Fitting a nanobody to a bacterial endonuclease

This site on a bacterial endonuclease poses a mixed chemical problem. Oily side chains from a helix, a strand and nearby loops lie among charged groups, serines and exposed backbone. A binder has to cover the oily surface without stranding the polar groups away from water.

Target sequence: MWYVYVLQSLKNQNWFYKGSTPDLKRRFIQHSSGEVQSTKAYLPVRLVYYESYLTEKSARLRESNIKKSGSVWKPLMDRIKNSLLT

Starting nanobody (VHH): QWQLVESGGGLVQAGGSLRLSCTASGFTDDLLLMGWYRQTAGNEREWVAFIVGDKGPHYADSVKGRFTISRDNAKNTVYLQMNSLKPEDTAVYYCATGDLLDPLNPKYWGQGTPVTVSS

In silico complex, binder last:
């Protein structure tokens, strides 16, 4: 299983990180320990969303689409933000 | 049946120190994230510190530099060393955890341990 996940900064609630990994727990520990440069300045972070794929290729394609397409990202971000209010 | 058992609260003078501990047992999943929260009279519970595994400590700005969270994963125990205590630190302190990687919305709470810091 491969996961596409979204982290939110607790310092800046409008800042989100999108990534993919075969191991969510290990990857979250890496982020939280400051081992990931792109999130280091925005720590602490929380996991706010993930989805699973059978293959690395499918997960990385989804991650790429989320990162480069606002029309893909914005509806997902809106759903995530709405789930955090409840 | 799960438990979160807190200890170490009490009365201390300003400038003093206390060490809180919390032991988790009876959970079916690994407890990746554990944290300390506090509630002052008339206010909502607020986040104080949390730790991810044994290497990812984070602190609220109001306690940074004075409090240290640590964890003994072999005992499923988390500690909060509170130094240079101020009257503003007076609160009921709660240990909490959850099955989501979200320190803002823990699912499982201890009963709390009162801390009073006198001036």
């Amino acid at each position: 299983m491969w996961y596409v996940y979204v982290l939110q900064s607790l310092k800046n609630q409008n800042w989100f990180y999108k990534g993919s990994t075969p191991d969510l727990k290990r990857r979250f520990i890496q982020h939280s320990s400051g081992e990931v440069q792109s999130t280091k300045a925005y720590l602490p972070v929380r996991l706010v969303y993930y989805e699973s794929y059978l293959t690395e290729k499918s997960a990385r394609l989804r991650e790429s689409n989320i990162k480069k397409s606002g029309s893909v990202w914005k509806p997902l971000m809106d759903r995530i933000k709405n789930s955090l209010l409840t | 049946q799960w438990q979160l058992v807190e200890s170490g609260g009490g009365l201390v003078q300003a400038g003093g120190s206390l060490r809180l501990s919390c032991t988790a047992s009876g959970f079916t999943d690994d407890l990746l994230l554990m944290g300390w929260y506090r509630q002052t009279a008339g206010n909502e519970r607020e986040w104080v510190a949390f730790i991810v595994g044994d290497k990812g400590p984070h602190y609220a700005d109001s306690v940074k530099g004075r409090f240290t969270i640590s964890r003994d994963n072999a005992k499923n125990t988390v500690y909060l060393q509170m130094n240079s205590l101020k009257p503003e630190d007076t609160a009921v302190y709660y240990c909490a955890t959850g099955d989501l990687l979200d320190p803002l919305n823990p699912k499982y709470w201890g009963q709390g341990t009162p801390v009073t810091v006198s001036s």

Numbering is sequential along each chain, not by an antibody scheme. Every structure and change in binding described here is computed rather than measured.

At the start, the binder's CDR1 loop meets the target helix at Lys25 and Ile29. CDR2 spans that helix and the target's Leu43 and Pro44, with framework Trp47 of the binder also against Pro44. CDR3 reaches the target strand at Arg46 and Leu47. All swaps are in the binder, and each trial is built on and compared with the best design so far.

1. Binder Leu101, in CDR3, rests against target Phe28 and Leu47 and hydrogen-bonds to Leu47, backbone to backbone. What does L101Y do? Prediction: The modelled interaction gets much stronger, and the swap is kept. Tyr101 retains those contacts and adds target Lys25, although binder Val52 and Asp102 lose some packing. The larger ring probably covers more of the nonpolar surface between helix and strand.

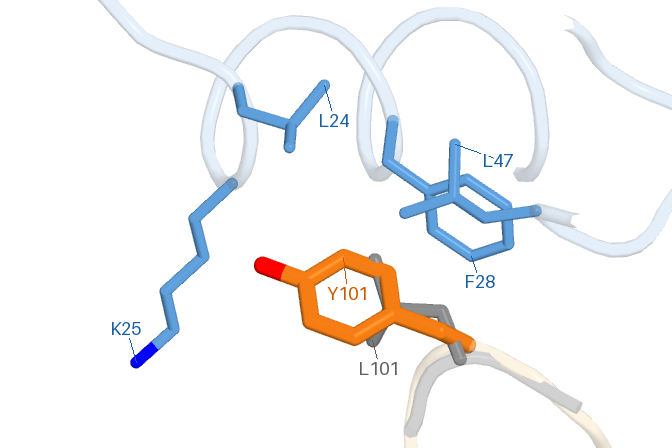
L101Y is shown beside target Leu24, Lys25, Phe28 and Leu47, with the old side chain gray, the new one orange and the target's residues blue. Each close-up shows one of several predicted models, with close polar atoms joined by dashes; the text counts only contacts that most of the models share.

2. In CDR3, Leu100 contacts target Lys25, Phe28 and Ile29, while Leu104 contacts target Leu10 and Arg46. What follows from L100I/L104I? Prediction: The modelled interface improves, and both swaps carry forward. Ile100 keeps target Phe28 and Ile29, Ile104 keeps target Leu10, and binder Tyr101 gains a hydrogen bond to the target's Lys25 backbone. Branching nearer the backbone may seat the loop better, but neither swap can be credited alone.

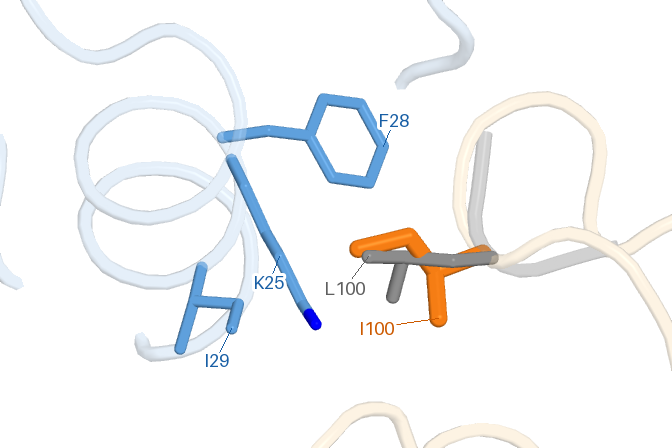
L100I is shown with target Lys25, Phe28 and Ile29.

3. Binder Lys55, in CDR2, forms a salt bridge with target Glu35. How does K55R fare? Prediction: Predicted affinity holds about level, so lysine stays. Arg55 makes the same bridge, which suggests that either positive group serves.

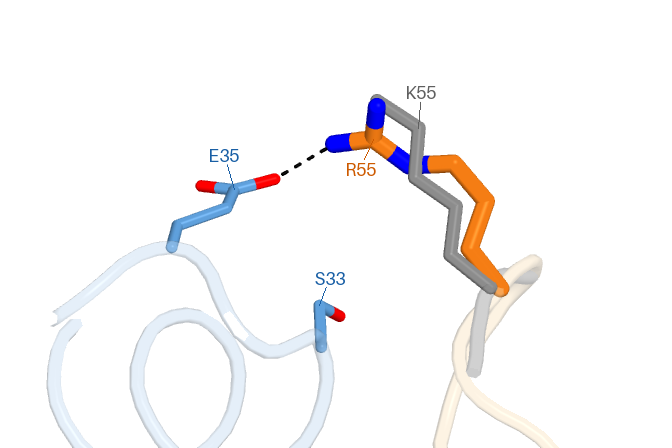
K55R appears beside target Ser33 and Glu35.

4. Leu31 in CDR1 and Gly53 in CDR2 have no lasting target contact, while binder Lys55 pairs with target Glu35. What about L31N/G53T/K55R? Prediction: The modelled interaction is essentially unchanged, and none is kept. Asn31 still lacks a steady partner, Thr53 grazes target Ile29, and Arg55 adds target Ser33 to its salt bridge. These additions seem too marginal to matter.

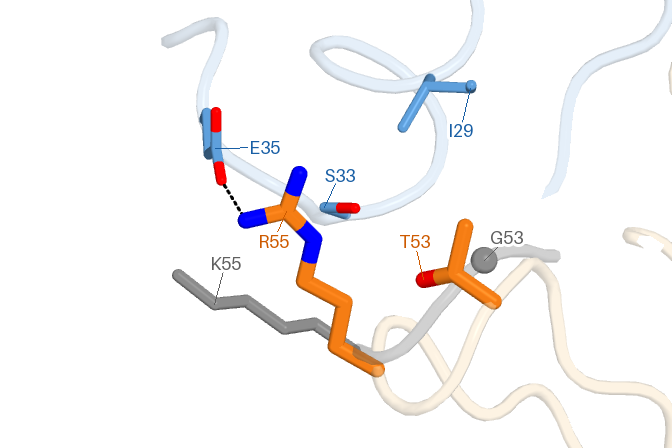
G53T and K55R are drawn with target Ile29, Ser33 and Glu35.

5. In CDR2, Val52 sits against target Ser32 and Gly56 brushes it. Binder Tyr101 engages target Lys25, Phe28 and Leu47. What comes of V52S/G56I/Y101I? Prediction: There is a large predicted loss, and the swaps are dropped. The binder cannot be placed reliably, so no contacts explain the result. Removing the ring at 101 and replacing the flexible glycine are both plausible causes.

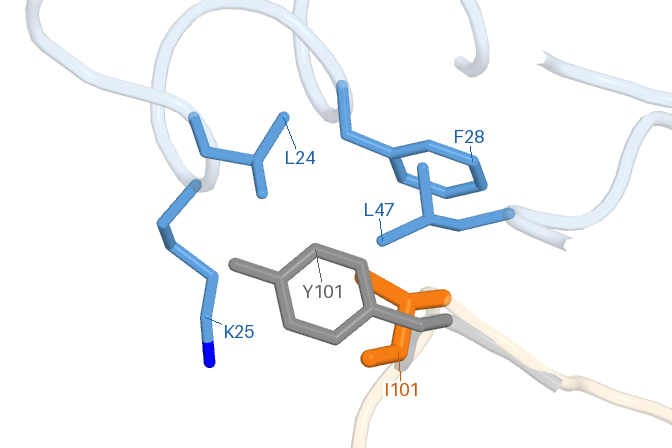
Y101I is shown with target Leu24, Lys25, Phe28 and Leu47.

6. Binder Val52 leans on target Ser32. What does V52I do alone? Prediction: Predicted affinity hardly moves, and the best design so far stands. Ile52 makes only glancing contact with target Phe28, Ile29 and Ser32, so its extra carbon probably buries little more surface.

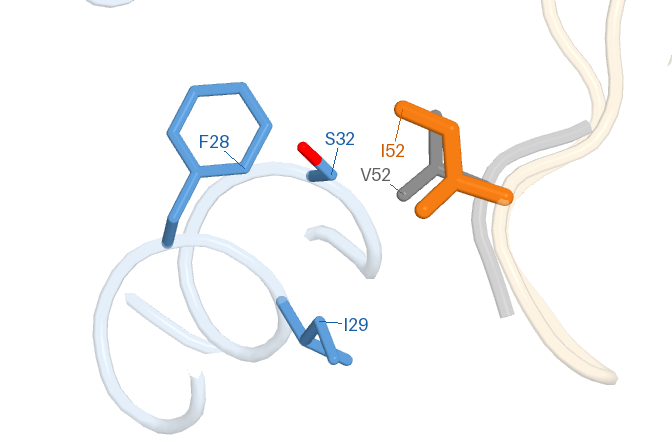
V52I appears beside target Phe28, Ile29 and Ser32.

7. Leu32 in CDR1 lightly touches target Lys25 and Ile29, and binder Val52 and Lys55 meet target Ser32 and Glu35, respectively. How does L32D/V52L/K55N compare? Prediction: The combination is predicted to destabilize the complex and is set aside. Asp32 forms a salt bridge with target Lys25, and Leu52 skims the helix. Asn55 trades its bridge for contact with target Ser33 and a hydrogen bond to the target's Ile29 backbone. The new polar contacts may not repay the cost of shedding water.

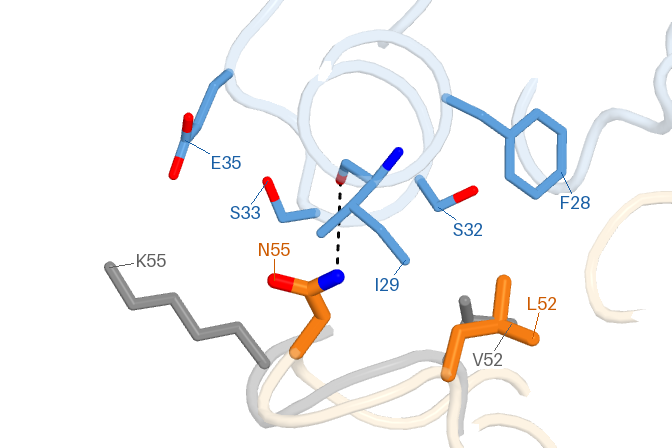
V52L and K55N are drawn with target Phe28, Ile29, Ser32, Ser33 and Glu35.

8. Binder Lys55 pairs with target Glu35, and binder Tyr101 both covers its patch and hydrogen-bonds to the target's Lys25 backbone. What is the effect of K55R/Y101F? Prediction: The modelled interface is about as good as before, and neither swap is adopted. Arg55 keeps the bridge. Phe101 loses that hydrogen bond but keeps the other contacts and adds target Leu24. Since K55R alone is neutral, the ring appears to matter more than its hydroxyl.

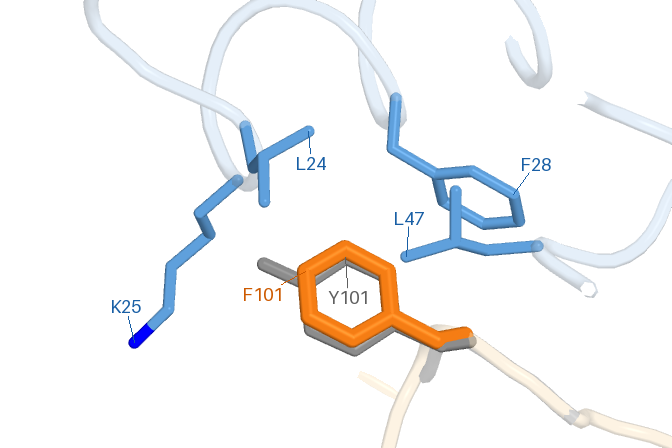
Y101F is shown with target Leu24, Lys25, Phe28 and Leu47.

9. His58, in CDR2, lies against target Leu43 and Pro44 and hydrogen-bonds to the backbone of target Ser32, a residue that binder Val52 also touches. What happens with V52T/H58Y? Prediction: Predicted affinity falls sharply, so both are dropped. Tyr58 preserves the histidine's contacts, but Thr52 has no steady partner. Binder Trp47 leaves target Pro44, and the binder's Lys55 bridge and Tyr101 bond to target Lys25 disappear. The bulkier ring may shift the binder, though the more polar threonine could contribute.

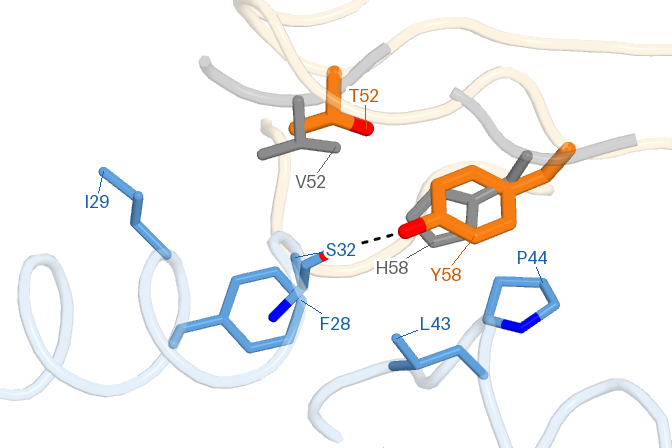
V52T and H58Y appear with target Phe28, Ile29, Ser32, Leu43 and Pro44.

10. Binder His58 links target Ser32, Leu43 and Pro44. In CDR3, Ile100 covers target Phe28 and Ile29, and Asn105 just reaches target Arg46. What does H58I/I100G/N105Q bring? Prediction: The modelled interface deteriorates greatly, and nothing carries forward. Ile58 retains only target Pro44, Gly100 grazes target Phe28, and Gln105 has no lasting contact. Binder Tyr101 also loses target Lys25. Lost packing and hydrogen bonds probably add up.

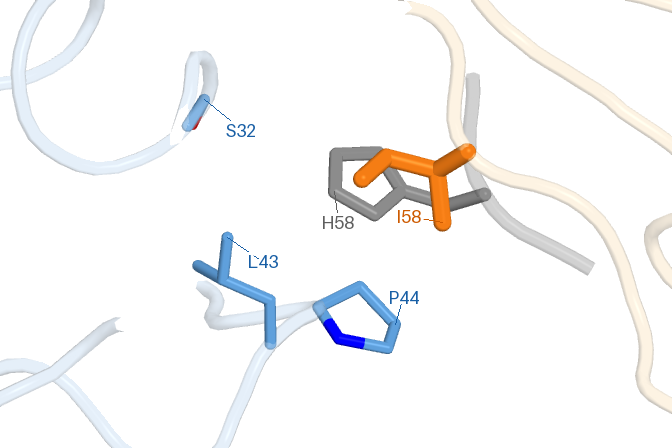
H58I is shown beside target Ser32, Leu43 and Pro44.

11. Binder Lys55 pairs with target Glu35, His58 spans the target's helix and loop, and Ile100 meets target Phe28 and Ile29. How does K55N/H58Y/I100N fare? Prediction: The modelled interaction gets much weaker, and the swaps are discarded. Asn55 touches target Ser32 and Ser33, while Asn100 scarcely reaches target Phe28. Tyr58 holds its contacts, but binder Trp47 again leaves target Pro44. An amide likely suits the oily helix face poorly, and tyrosine may again disturb its neighbours.

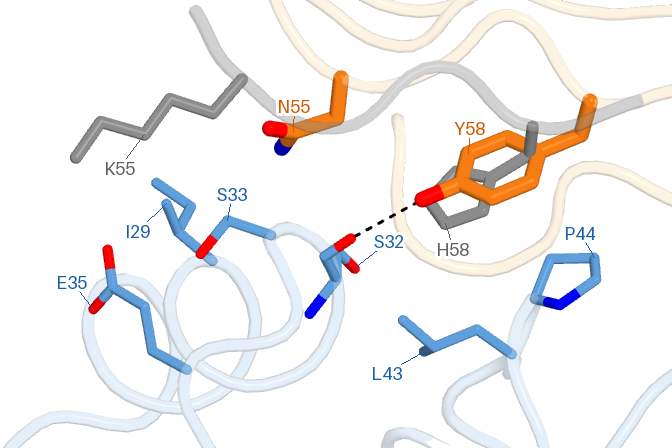
K55N and H58Y are drawn with target Ile29, Ser32, Ser33, Glu35, Leu43 and Pro44.

12. Met34 in CDR1 and Pro57 in CDR2 have no lasting target contact, while binder Val52 touches target Ser32. What follows from M34Y/V52I/P57I? Prediction: Predicted affinity rises, making this the best design so far. Ile52 sits against target Ser32, Tyr34 and Ile57 have no steady partners, and binder Lys55 loses its salt bridge. The contacts do not explain the gain. As V52I alone is neutral, the other swaps may help indirectly by shaping the loops.

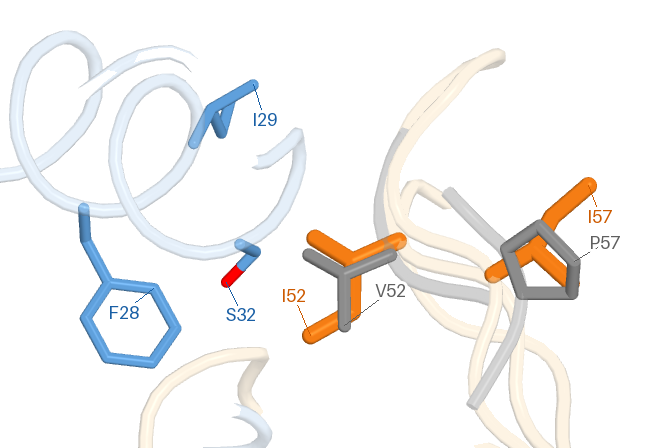
V52I and P57I appear with target Phe28, Ile29 and Ser32.

13. Binder Gly56, in CDR2, lightly brushes target Ser32 and Ser33. What does G56Q do? Prediction: This swap is predicted to destabilize the complex greatly, so glycine stays. Gln56 presses against both serines, but binder Ile52 loses target Ser32. The loop probably needs glycine's small size or backbone freedom to sit close to the helix.

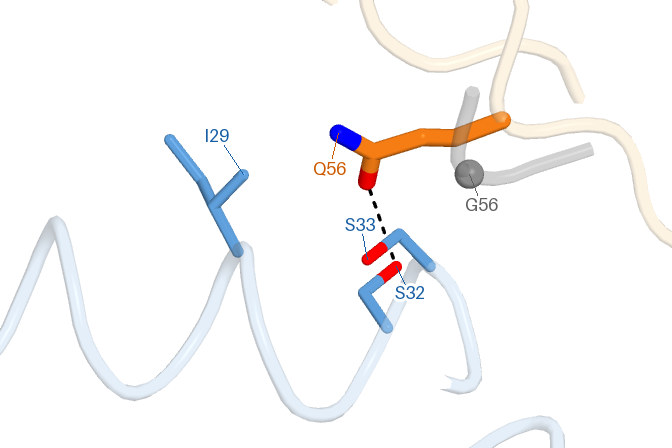
G56Q is shown beside target Ile29, Ser32 and Ser33.

14. Binder Phe50, in CDR2, rests on target Pro44. What is the effect of F50N? Prediction: The result is a predicted loss, and phenylalanine remains. Asn50 makes no steady contact. Binder Ile52 loses target Ser32, and binder His58 shifts its packing from target Leu43 to Ser32. A short amide apparently cannot replace an aromatic face against the proline ring.

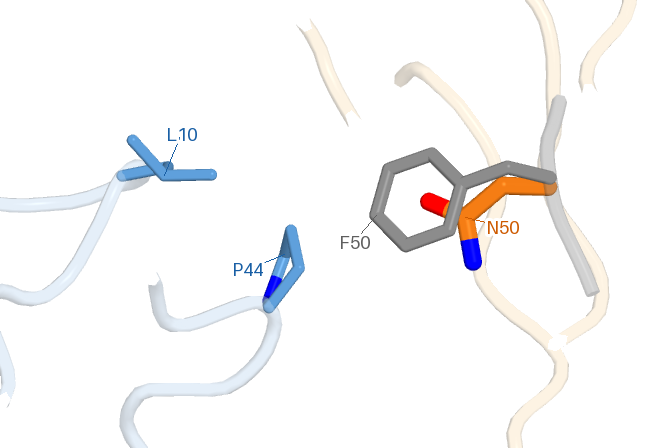
F50N appears with target Leu10 and Pro44.

15. Binder Ile52 contacts target Ser32. Binder Lys55 now only skims target Ser33 and Glu35, as Asn105 does target Arg46. How does I52Y/K55S/N105S compare? Prediction: The modelled interaction gets weaker, and none is kept. Tyr52 adds target Phe28, Ser55 grazes target Ser33, and Ser105 has no steady partner. CDR3 gains some packing elsewhere, so the contacts give no clear explanation.

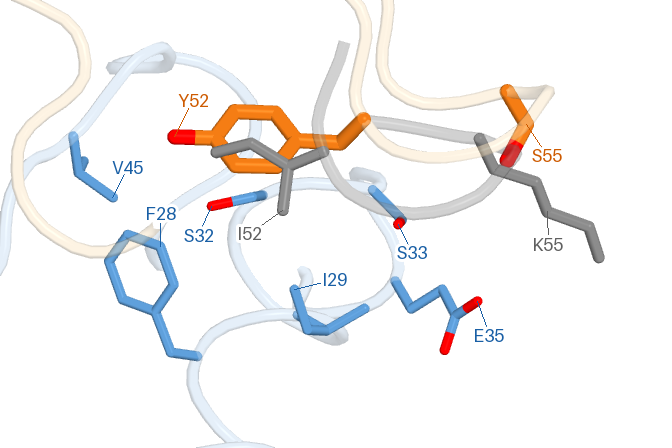
I52Y and K55S are drawn with target Phe28, Ile29, Ser32, Ser33, Glu35 and Val45.

16. Binder Phe50 meets target Pro44, Tyr101 covers target Lys25, Phe28 and Leu47, and Ile104 touches target Leu10. What comes of F50I/Y101N/I104L? Prediction: Predicted affinity falls steeply, and the swaps are dropped. Asn101 holds only target Leu47, backbone bond included, and Leu104 keeps target Leu10. Ile50 hardly reaches target Pro44, which binder Trp47 loses. Removing both aromatic rings is the likeliest cause, though their shares cannot be separated.

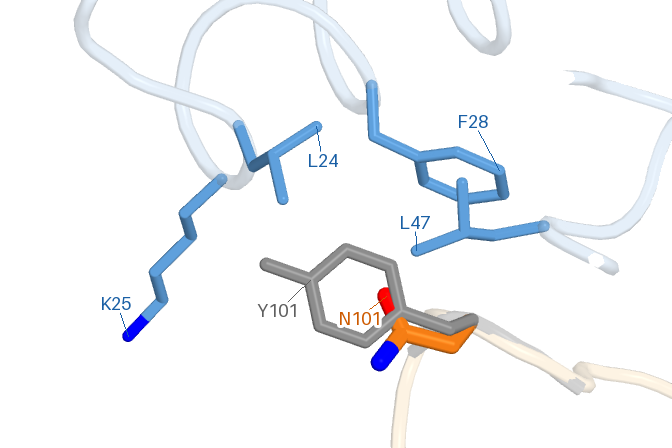
Y101N is shown with target Leu24, Lys25, Phe28 and Leu47.

The best design overall comes from trial 12. It carries M34Y/V52I/P57I/L100I/L101Y/L104I and shows a large predicted gain over the start, with a confidently modelled interface.

Final sequence: QWQLVESGGGLVQAGGSLRLSCTASGFTDDLLLYGWYRQTAGNEREWVAFIIGDKGIHYADSVKGRFTISRDNAKNTVYLQMNSLKPEDTAVYYCATGDIYDPINPKYWGQGTPVTVSS

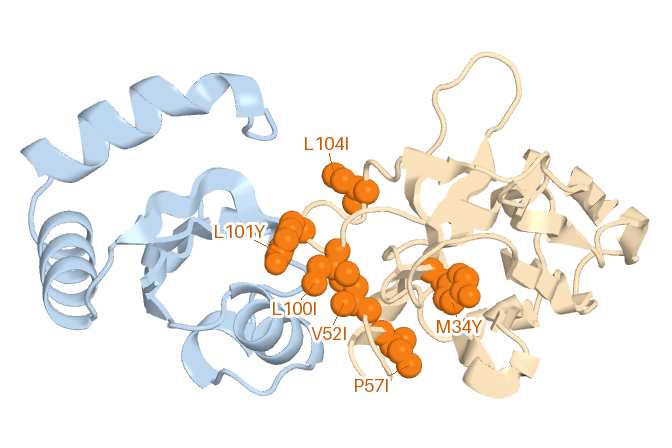
The whole final complex is shown with the target pale blue, the binder pale orange and the side chains that differ from the start as orange spheres.

For this target, the predictions favor an aromatic ring, tyrosine or phenylalanine, at binder position 101, lying over target Lys25, Phe28 and Leu47 with a backbone bond to Leu47. Around it they favor the binder's Ile100 on target Phe28 and Ile29 together with Ile104 on target Leu10, while the unchanged Asp102 pairs with target Arg46. Binder Trp47, Phe50 and His58 surround target Pro44, and the histidine also bonds to the target's Ser32 backbone. Glycine suits binder position 56, and valine or isoleucine suits 52. Lysine or arginine serves at 55, though its salt bridge appears dispensable.

The predictions argue most directly against glutamine at binder position 56 and asparagine at 50. With less certainty, because the swaps come in groups, they also discourage replacing His58, putting glycine or a polar residue at 100, and giving up the ring at 101.